Scientist: The target is an acylphosphatase from Chitinophagaceae: MTTTHLLISGKVQGVFYRISAKKMADQLGVKGWIRNTPDGNVEALLQGDQDIINRFIAWCKKGPDGAQVSSVQVATKDNTALLTAASFEIVS

The starting nanobody, numbered sequentially along its chain, is: QVQLVESGGGLVQAGGSLRLSCAASESTLSDYTVGWFRQAPGPEREFVATIDFSSGSTYYRNSVKGRFTISRDNAKNTVYLQMNNMKPEDTAVYYCAADGEYSPSSRSDNDYWGQGTQVTVSS

In silico complex, binder last:
Amino acid sequence: MTTTHLLISGKVQGVFYRISAKKMADQLGVKGWIRNTPDGNVEALLQGDQDIINRFIAWCKKGPDGAQVSSVQVATKDNTALLTAASFEIVS
Amino acid sequence: QVQLVESGGGLVQAGGSLRLSCAASESTLSDYTVGWFRQAPGPEREFVATIDFSSGSTYYRNSVKGRFTISRDNAKNTVYLQMNNMKPEDTAVYYCAADGEYSPSSRSDNDYWGQGTQVTVSS
Repeated sequence: MTTTHLLISGKVQGVFYRISAKKMADQLGVKGWIRNTPDGNVEALLQGDQDIINRFIAWCKKGPDGAQVSSVQVATKDNTALLTAASFEIVS
Repeated sequence: QVQLVESGGGLVQAGGSLRLSCAASESTLSDYTVGWFRQAPGPEREFVATIDFSSGSTYYRNSVKGRFTISRDNAKNTVYLQMNNMKPEDTAVYYCAADGEYSPSSRSDNDYWGQGTQVTVSS
């Protein structure tokens, strides 16, 4: 079980990024959460099979049509923040 | 909470025009980007256009660029979608939605949706 943290930078807030990401995560079976950050970025925590997570990350690099994604920073978190969510949720 | 109400849908002949409205109540739209989405028969709701309510910045799906115009009226807390030169493939239920940027003092970064308005373009 892999836990992956993303920091998504660019024109990514106020472009319906989080709602589009939830739709993609639900279609792929990715669990976790996504949120807007104070510094204008989007942050996500992902749990699932590595293959499914990789496909979600590939989508994140493009985002929805209104987004301009400049980078997606990927980090594997240690298990101290292990996520057992039943779904993928937009959080605050 | 933001409550969105769409209006202005209906039947129009191909090549015709229609204007949709999205009025917000309970809260101002000033902290939001407002968008129009549409759902034709099929699995997915697709992006049409967005406007940043405070700045007026707009963005359009390529297939509607030049035919559709999104605008806003700050005083009426309302967003409009002017649809010109309409085609049968524009037939769909049109939804208004609002998406916010991070705000430390509010929950404006939640997304909000209207209930939709039907637009039908006859050939």

Colleague: The complexes are predicted, and every effect on binding is computed from them rather than measured.

Scientist: In the binder's CDR1, T33 rests against target G14 and hydrogen-bonds to its backbone. Does T33G undermine what the starting design does well?

Colleague: No, it is predicted to build on it. G33 makes a backbone-to-backbone hydrogen bond with G14, perhaps because losing the side chain lets the loops approach. Binder D52 gains a salt bridge with target K11, while binder D111 slips off target I19. This becomes the working design.

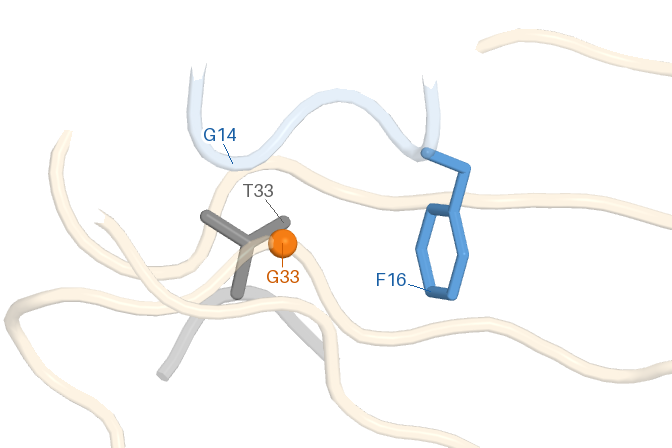
T33G beside target G14 and F16, with the old side chain gray, the new one orange and target residues blue. Throughout, dashed lines are the polar contacts of just the one model drawn; some don't hold up in repeat predictions, and the text doesn't count them.

Scientist: E101 in CDR3 lies against target Q13. Does E101K weaken or strengthen the association?

Colleague: It strengthens it in the prediction, so we keep it. The lysine also lies against Q13, and the newly gained G33 hydrogen bond and D52 salt bridge disappear. The contacts don't explain the gain.

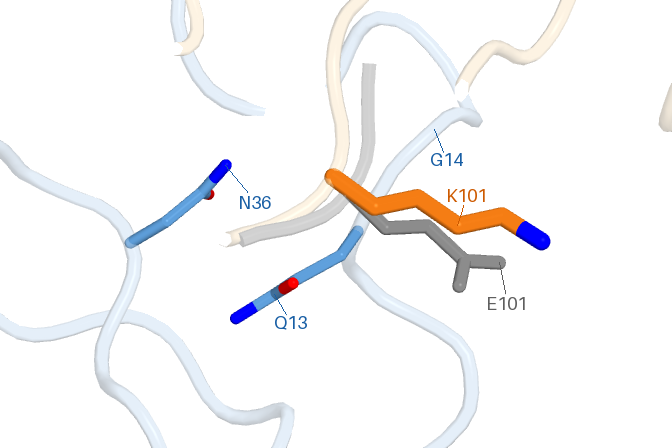
E101K with target Q13, G14 and N36.

Scientist: D99 in CDR3 hydrogen-bonds to the backbone of target G14, V15 and F16 and forms a salt bridge with target R18. R107, also in CDR3, has no steady contact. Is D99W/R107Q worth pursuing?

Colleague: No, predicted binding is far worse, and the binder finds no reliable position on the target. I suspect D99W, since tryptophan cannot replace a small carboxylate nestled against backbone and arginine, but the swaps aren't separated.

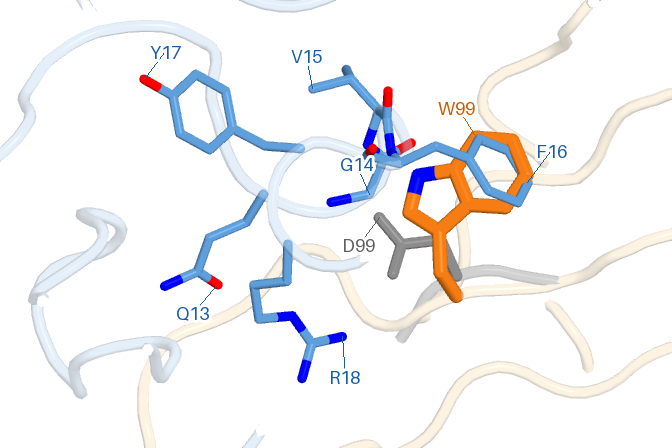
D99W laid onto the earlier design's pose, with target Q13 through R18.

Scientist: D111 in CDR3 only grazes target R18, I19 and I90. Is D111E predicted to be the better binder?

Colleague: No, it comes out comparable, and the working design stays. The longer glutamate reaches I19, touching it and hydrogen-bonding to its backbone, but that apparently adds little.

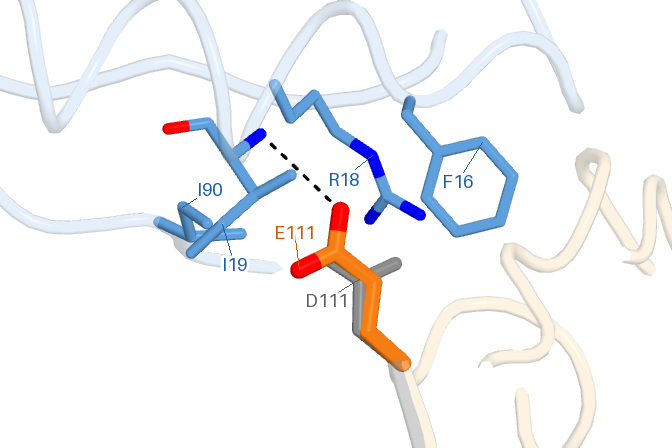
D111E with target F16, R18, I19 and I90.

Scientist: Say we engineer in D99I/D111K, replacing both the aspartate that grips the target's G14 to R18 stretch and the one that skims I19. Gain, loss or no real change?

Colleague: A large predicted loss, with no dependable model of the complex. Isoleucine cannot make D99's side-chain hydrogen bonds or salt bridge, and lysine brings positive charge near target R18. Either could contribute.

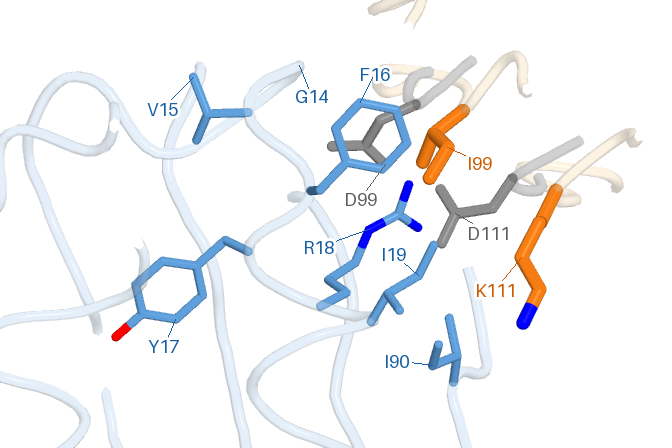
D99I/D111K with target G14 through I19, and I90.

Scientist: In CDR1, D31 has no steady contact and G35 just brushes target F16. Does D31N/G35L undermine the working design?

Colleague: No, it improves predicted binding, and both swaps carry forward. N31 stays uninvolved, while L35 packs against target V15 and F16. Filling space beside those hydrophobic residues is the likely benefit, though G35L isn't tested alone.

Elsewhere, binder F47, Y59 and S108 gain contacts with target G66, Q68 and R18, respectively. Y59 leaves target D65, and binder E44 loses its salt bridge with target K23.

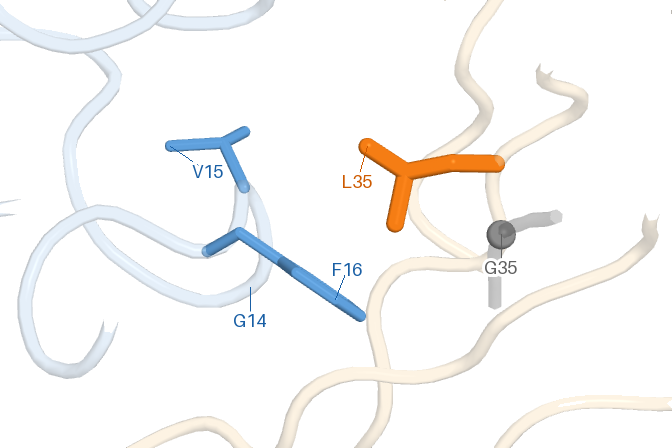
G35L with target G14, V15 and F16.

Scientist: In CDR3, D109 now touches target I90, and D111 touches target F16. Does D109E/D111P weaken or strengthen the association?

Colleague: The prediction is stronger binding, so both join the working design. E109 makes no steady contact, but P111 packs against F16 and I19. Binder S108 trades its hydrogen bond to target R18 for one to the I90 backbone. A compact, nonpolar proline plausibly suits this patch and stiffens the loop, though the credit belongs to the pair.

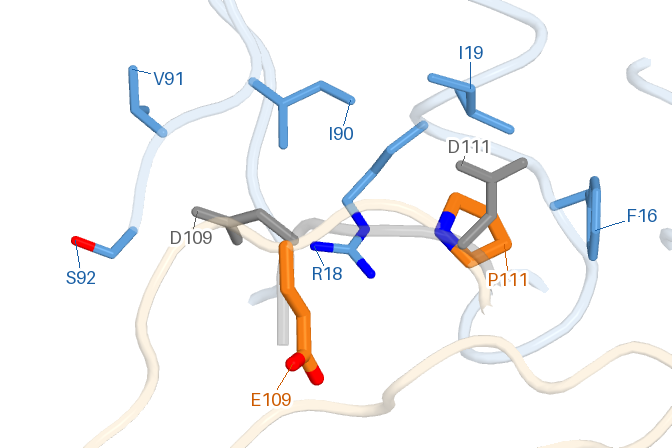
D109E/D111P with target F16, R18, I19 and I90 through S92.

Scientist: T50 in CDR2 makes only glancing contact with target G14, V15 and G66. Is T50Y worth pursuing?

Colleague: No, it is predicted to bind far worse, and no convincing arrangement emerges. There is probably too little room for an aromatic ring. Light contact need not mean spare space.

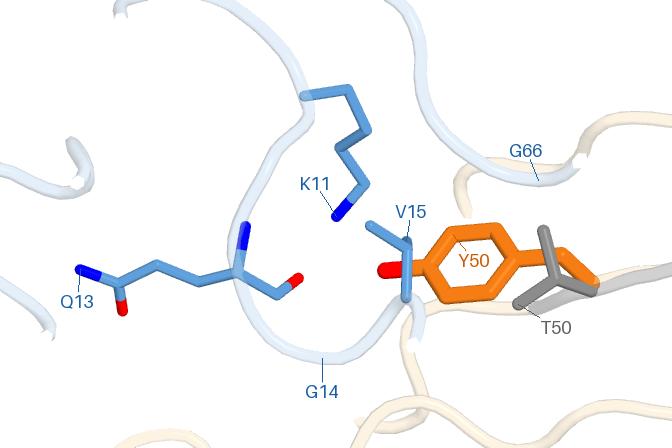
T50Y laid onto the earlier design's pose, with target K11, Q13, G14, V15 and G66.

Scientist: Y59 in CDR2 sits against target G66 and Q68, and P111 against target F16 and I19. Is Y59W/P111M predicted to be the better binder?

Colleague: No, far worse. Both new residues keep those contacts, and W59 adds a hydrogen bond to the backbone of target D65. Binder D99 regains one to target G14, while S108 loses its bond to I90. The contacts hardly explain so large a drop, although losing proline's rigidity might contribute.

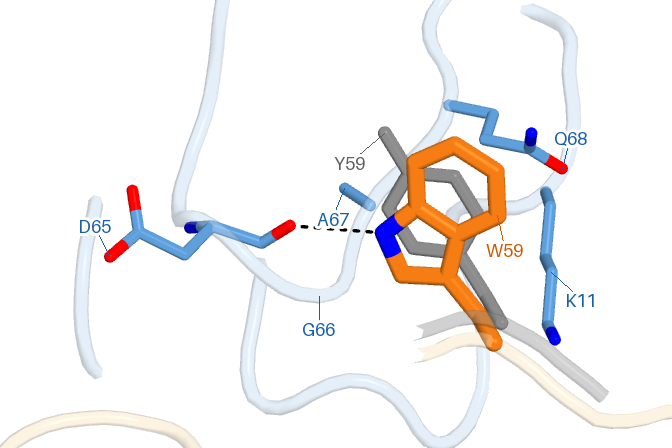
Y59W with target K11 and D65 through Q68.

Scientist: Say we make D99E/P111F, changing the aspartate that holds target R18 and the V15 and F16 backbone, and the proline on F16 and I19. Gain, loss or no real change?

Colleague: A large loss in predicted binding. Yet E99 keeps the same interactions, and F111 extends its reach to target R18 and I90. The extra length or bulk may strain the fit, but the contacts don't show which swap is responsible.

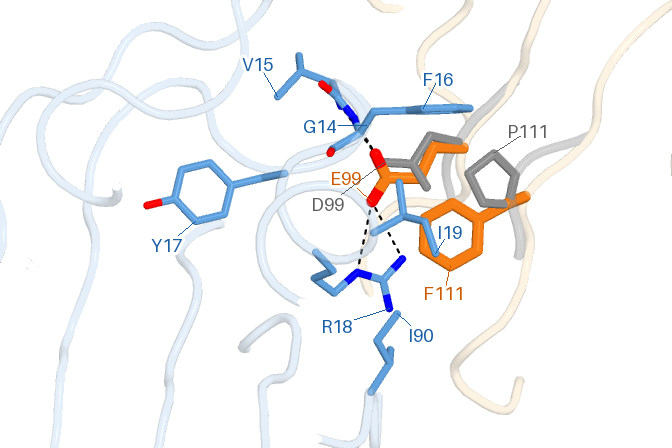
D99E/P111F with target G14 through I19, and I90.

Scientist: In CDR3, G100's backbone hydrogen-bonds to target R18 and N36. Y102's backbone bonds to target Q13, and the residue lies along target N36, T37 and P38. Does G100L/Y102K undermine the working design?

Colleague: Yes, predicted binding falls. The backbone bonds at both positions survive, but K102 packs only against P38, and S108 loses its bond to I90. A flexible lysine probably covers this surface less well than a flat ring, and replacing glycine may also cost something.

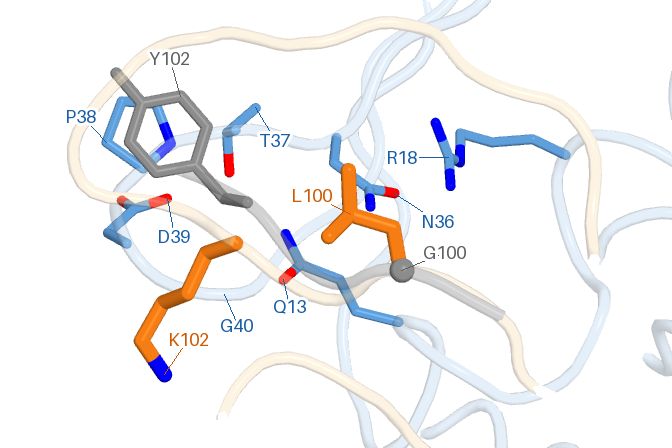
G100L/Y102K with target Q13, R18 and N36 through G40.

Scientist: In CDR2, D52 currently has no steady contact, while Y59 leans on target G66 and Q68. Does D52W/Y59Q weaken or strengthen the association?

Colleague: It weakens it in the model. W52 touches target V15 and hydrogen-bonds to the backbone of target Q13. Q59 keeps both neighbors and adds a hydrogen bond to Q68. These additions don't account for a decline, though losing the ring at 59 might.

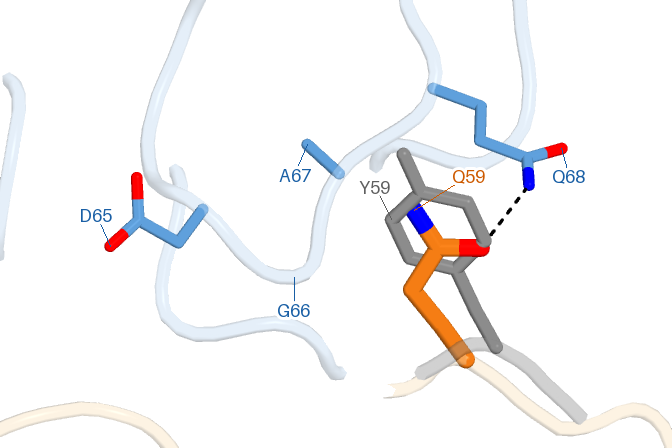
Y59Q with target D65 through Q68.

Scientist: R107 just grazes target S92. Is R107N worth pursuing?

Colleague: Not for binding, which is predicted to be about the same, so we leave it out. N107 settles against S92, binder E109 touches I90, and S108's hydrogen bond returns from I90 to R18. This edge of the interface seems to tolerate rearrangement.

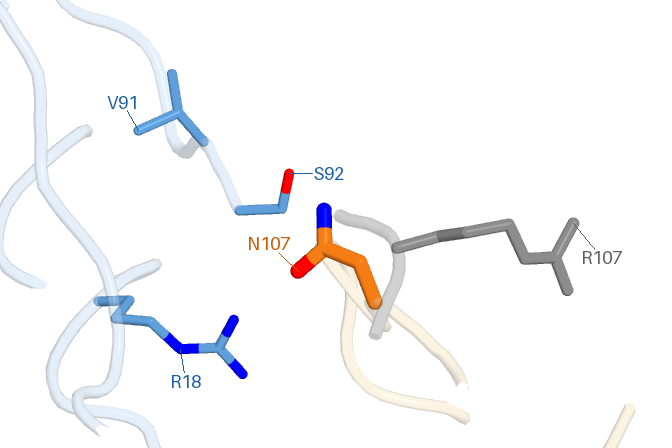
R107N with target R18, V91 and S92.

Scientist: Is Y59F/R107N predicted to be the better binder? It changes the tyrosine on target G66 and Q68 along with that arginine near S92.

Colleague: No, it is comparable and isn't kept. F59 retains both contacts, N107 meets S92, and S108 loses its bond to I90. Since R107N alone changes little, the tyrosine's hydroxyl appears dispensable.

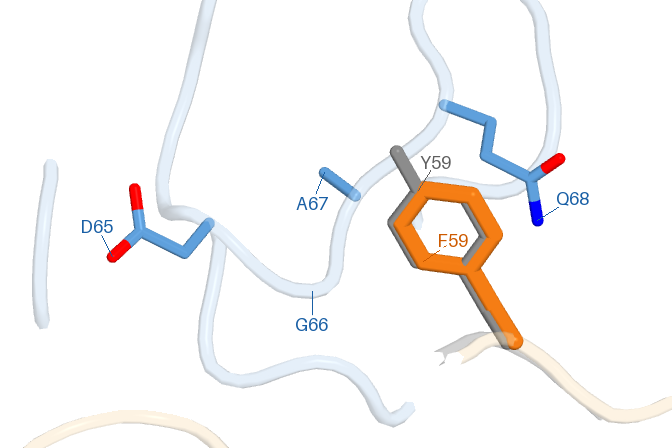
Y59F with target D65 through Q68.

Scientist: D52 lacks a steady partner, and A97 in CDR3 sits against target F16. Say we introduce D52P/A97M. Gain, loss or no real change?

Colleague: A large predicted loss, with the binder's placement left uncertain. Methionine may crowd the space F16 occupies, or proline may distort CDR2. This variant can't distinguish them.

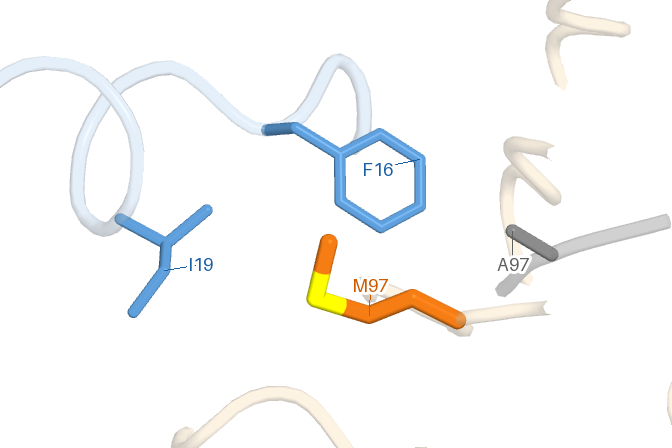
A97M with target F16 and I19.

Scientist: Does Y59T/G100Y undermine the working design? It replaces the ring on target G66 and Q68 and the glycine bonded to target R18 and N36.

Colleague: Yes, it is predicted to bind worse. Y100 keeps the backbone bonds. T59 stays on G66 but leaves Q68, and both it and binder T58 hydrogen-bond to target K11. S108 again loses its bond to I90. The smaller surface at 59 or the loss of glycine's flexibility could be responsible.

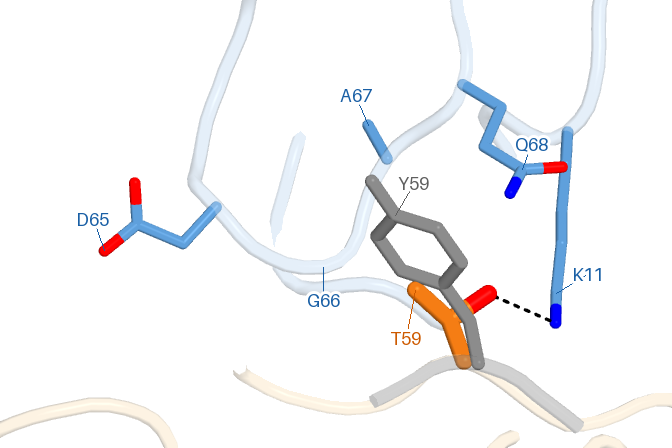
Y59T with target K11 and D65 through Q68.

Scientist: Which design comes out best overall?

Colleague: The one carrying D31N/T33G/G35L/E101K/D109E/D111P. It is predicted to bind far better than the start, with a confidently modelled interface: QVQLVESGGGLVQAGGSLRLSCAASESTLSNYGVLWFRQAPGPEREFVATIDFSSGSTYYRNSVKGRFTISRDNAKNTVYLQMNNMKPEDTAVYYCAADGKYSPSSRSENPYWGQGTQVTVSS

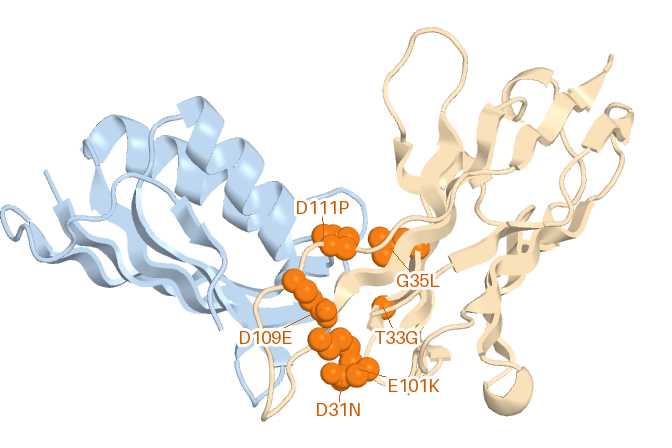
The final complex, with the target pale blue, the binder pale orange and side chains that differ from the start as orange spheres.

Scientist: So what does this target want from a binder?

Colleague: The predictions favor a snug, nonpolar surround for target F16, supplied by binder L35, F37, A97, P111 and W113, with L35 also covering V15 and P111 covering I19. Beside that, they favor aspartate at binder 99, bonding to the target's V15 and F16 backbone and pairing with R18.

Along CDR3, they favor glycine at 100, with its backbone bonded to target R18 and N36, lysine over glutamate at 101 beside Q13, and tyrosine at 102 across N36 to P38. Binder F47 and a tyrosine or phenylalanine at 59 cover the target's D65 to Q68 loop. Position 107 looks more forgiving.

They argue against a bulky ring at 50. They also disfavor enlarging A97 or replacing D99, G100, Y102 or P111, although that evidence comes from paired swaps. Extra contacts alone are a poor guide, since several variants add them and still lose predicted binding.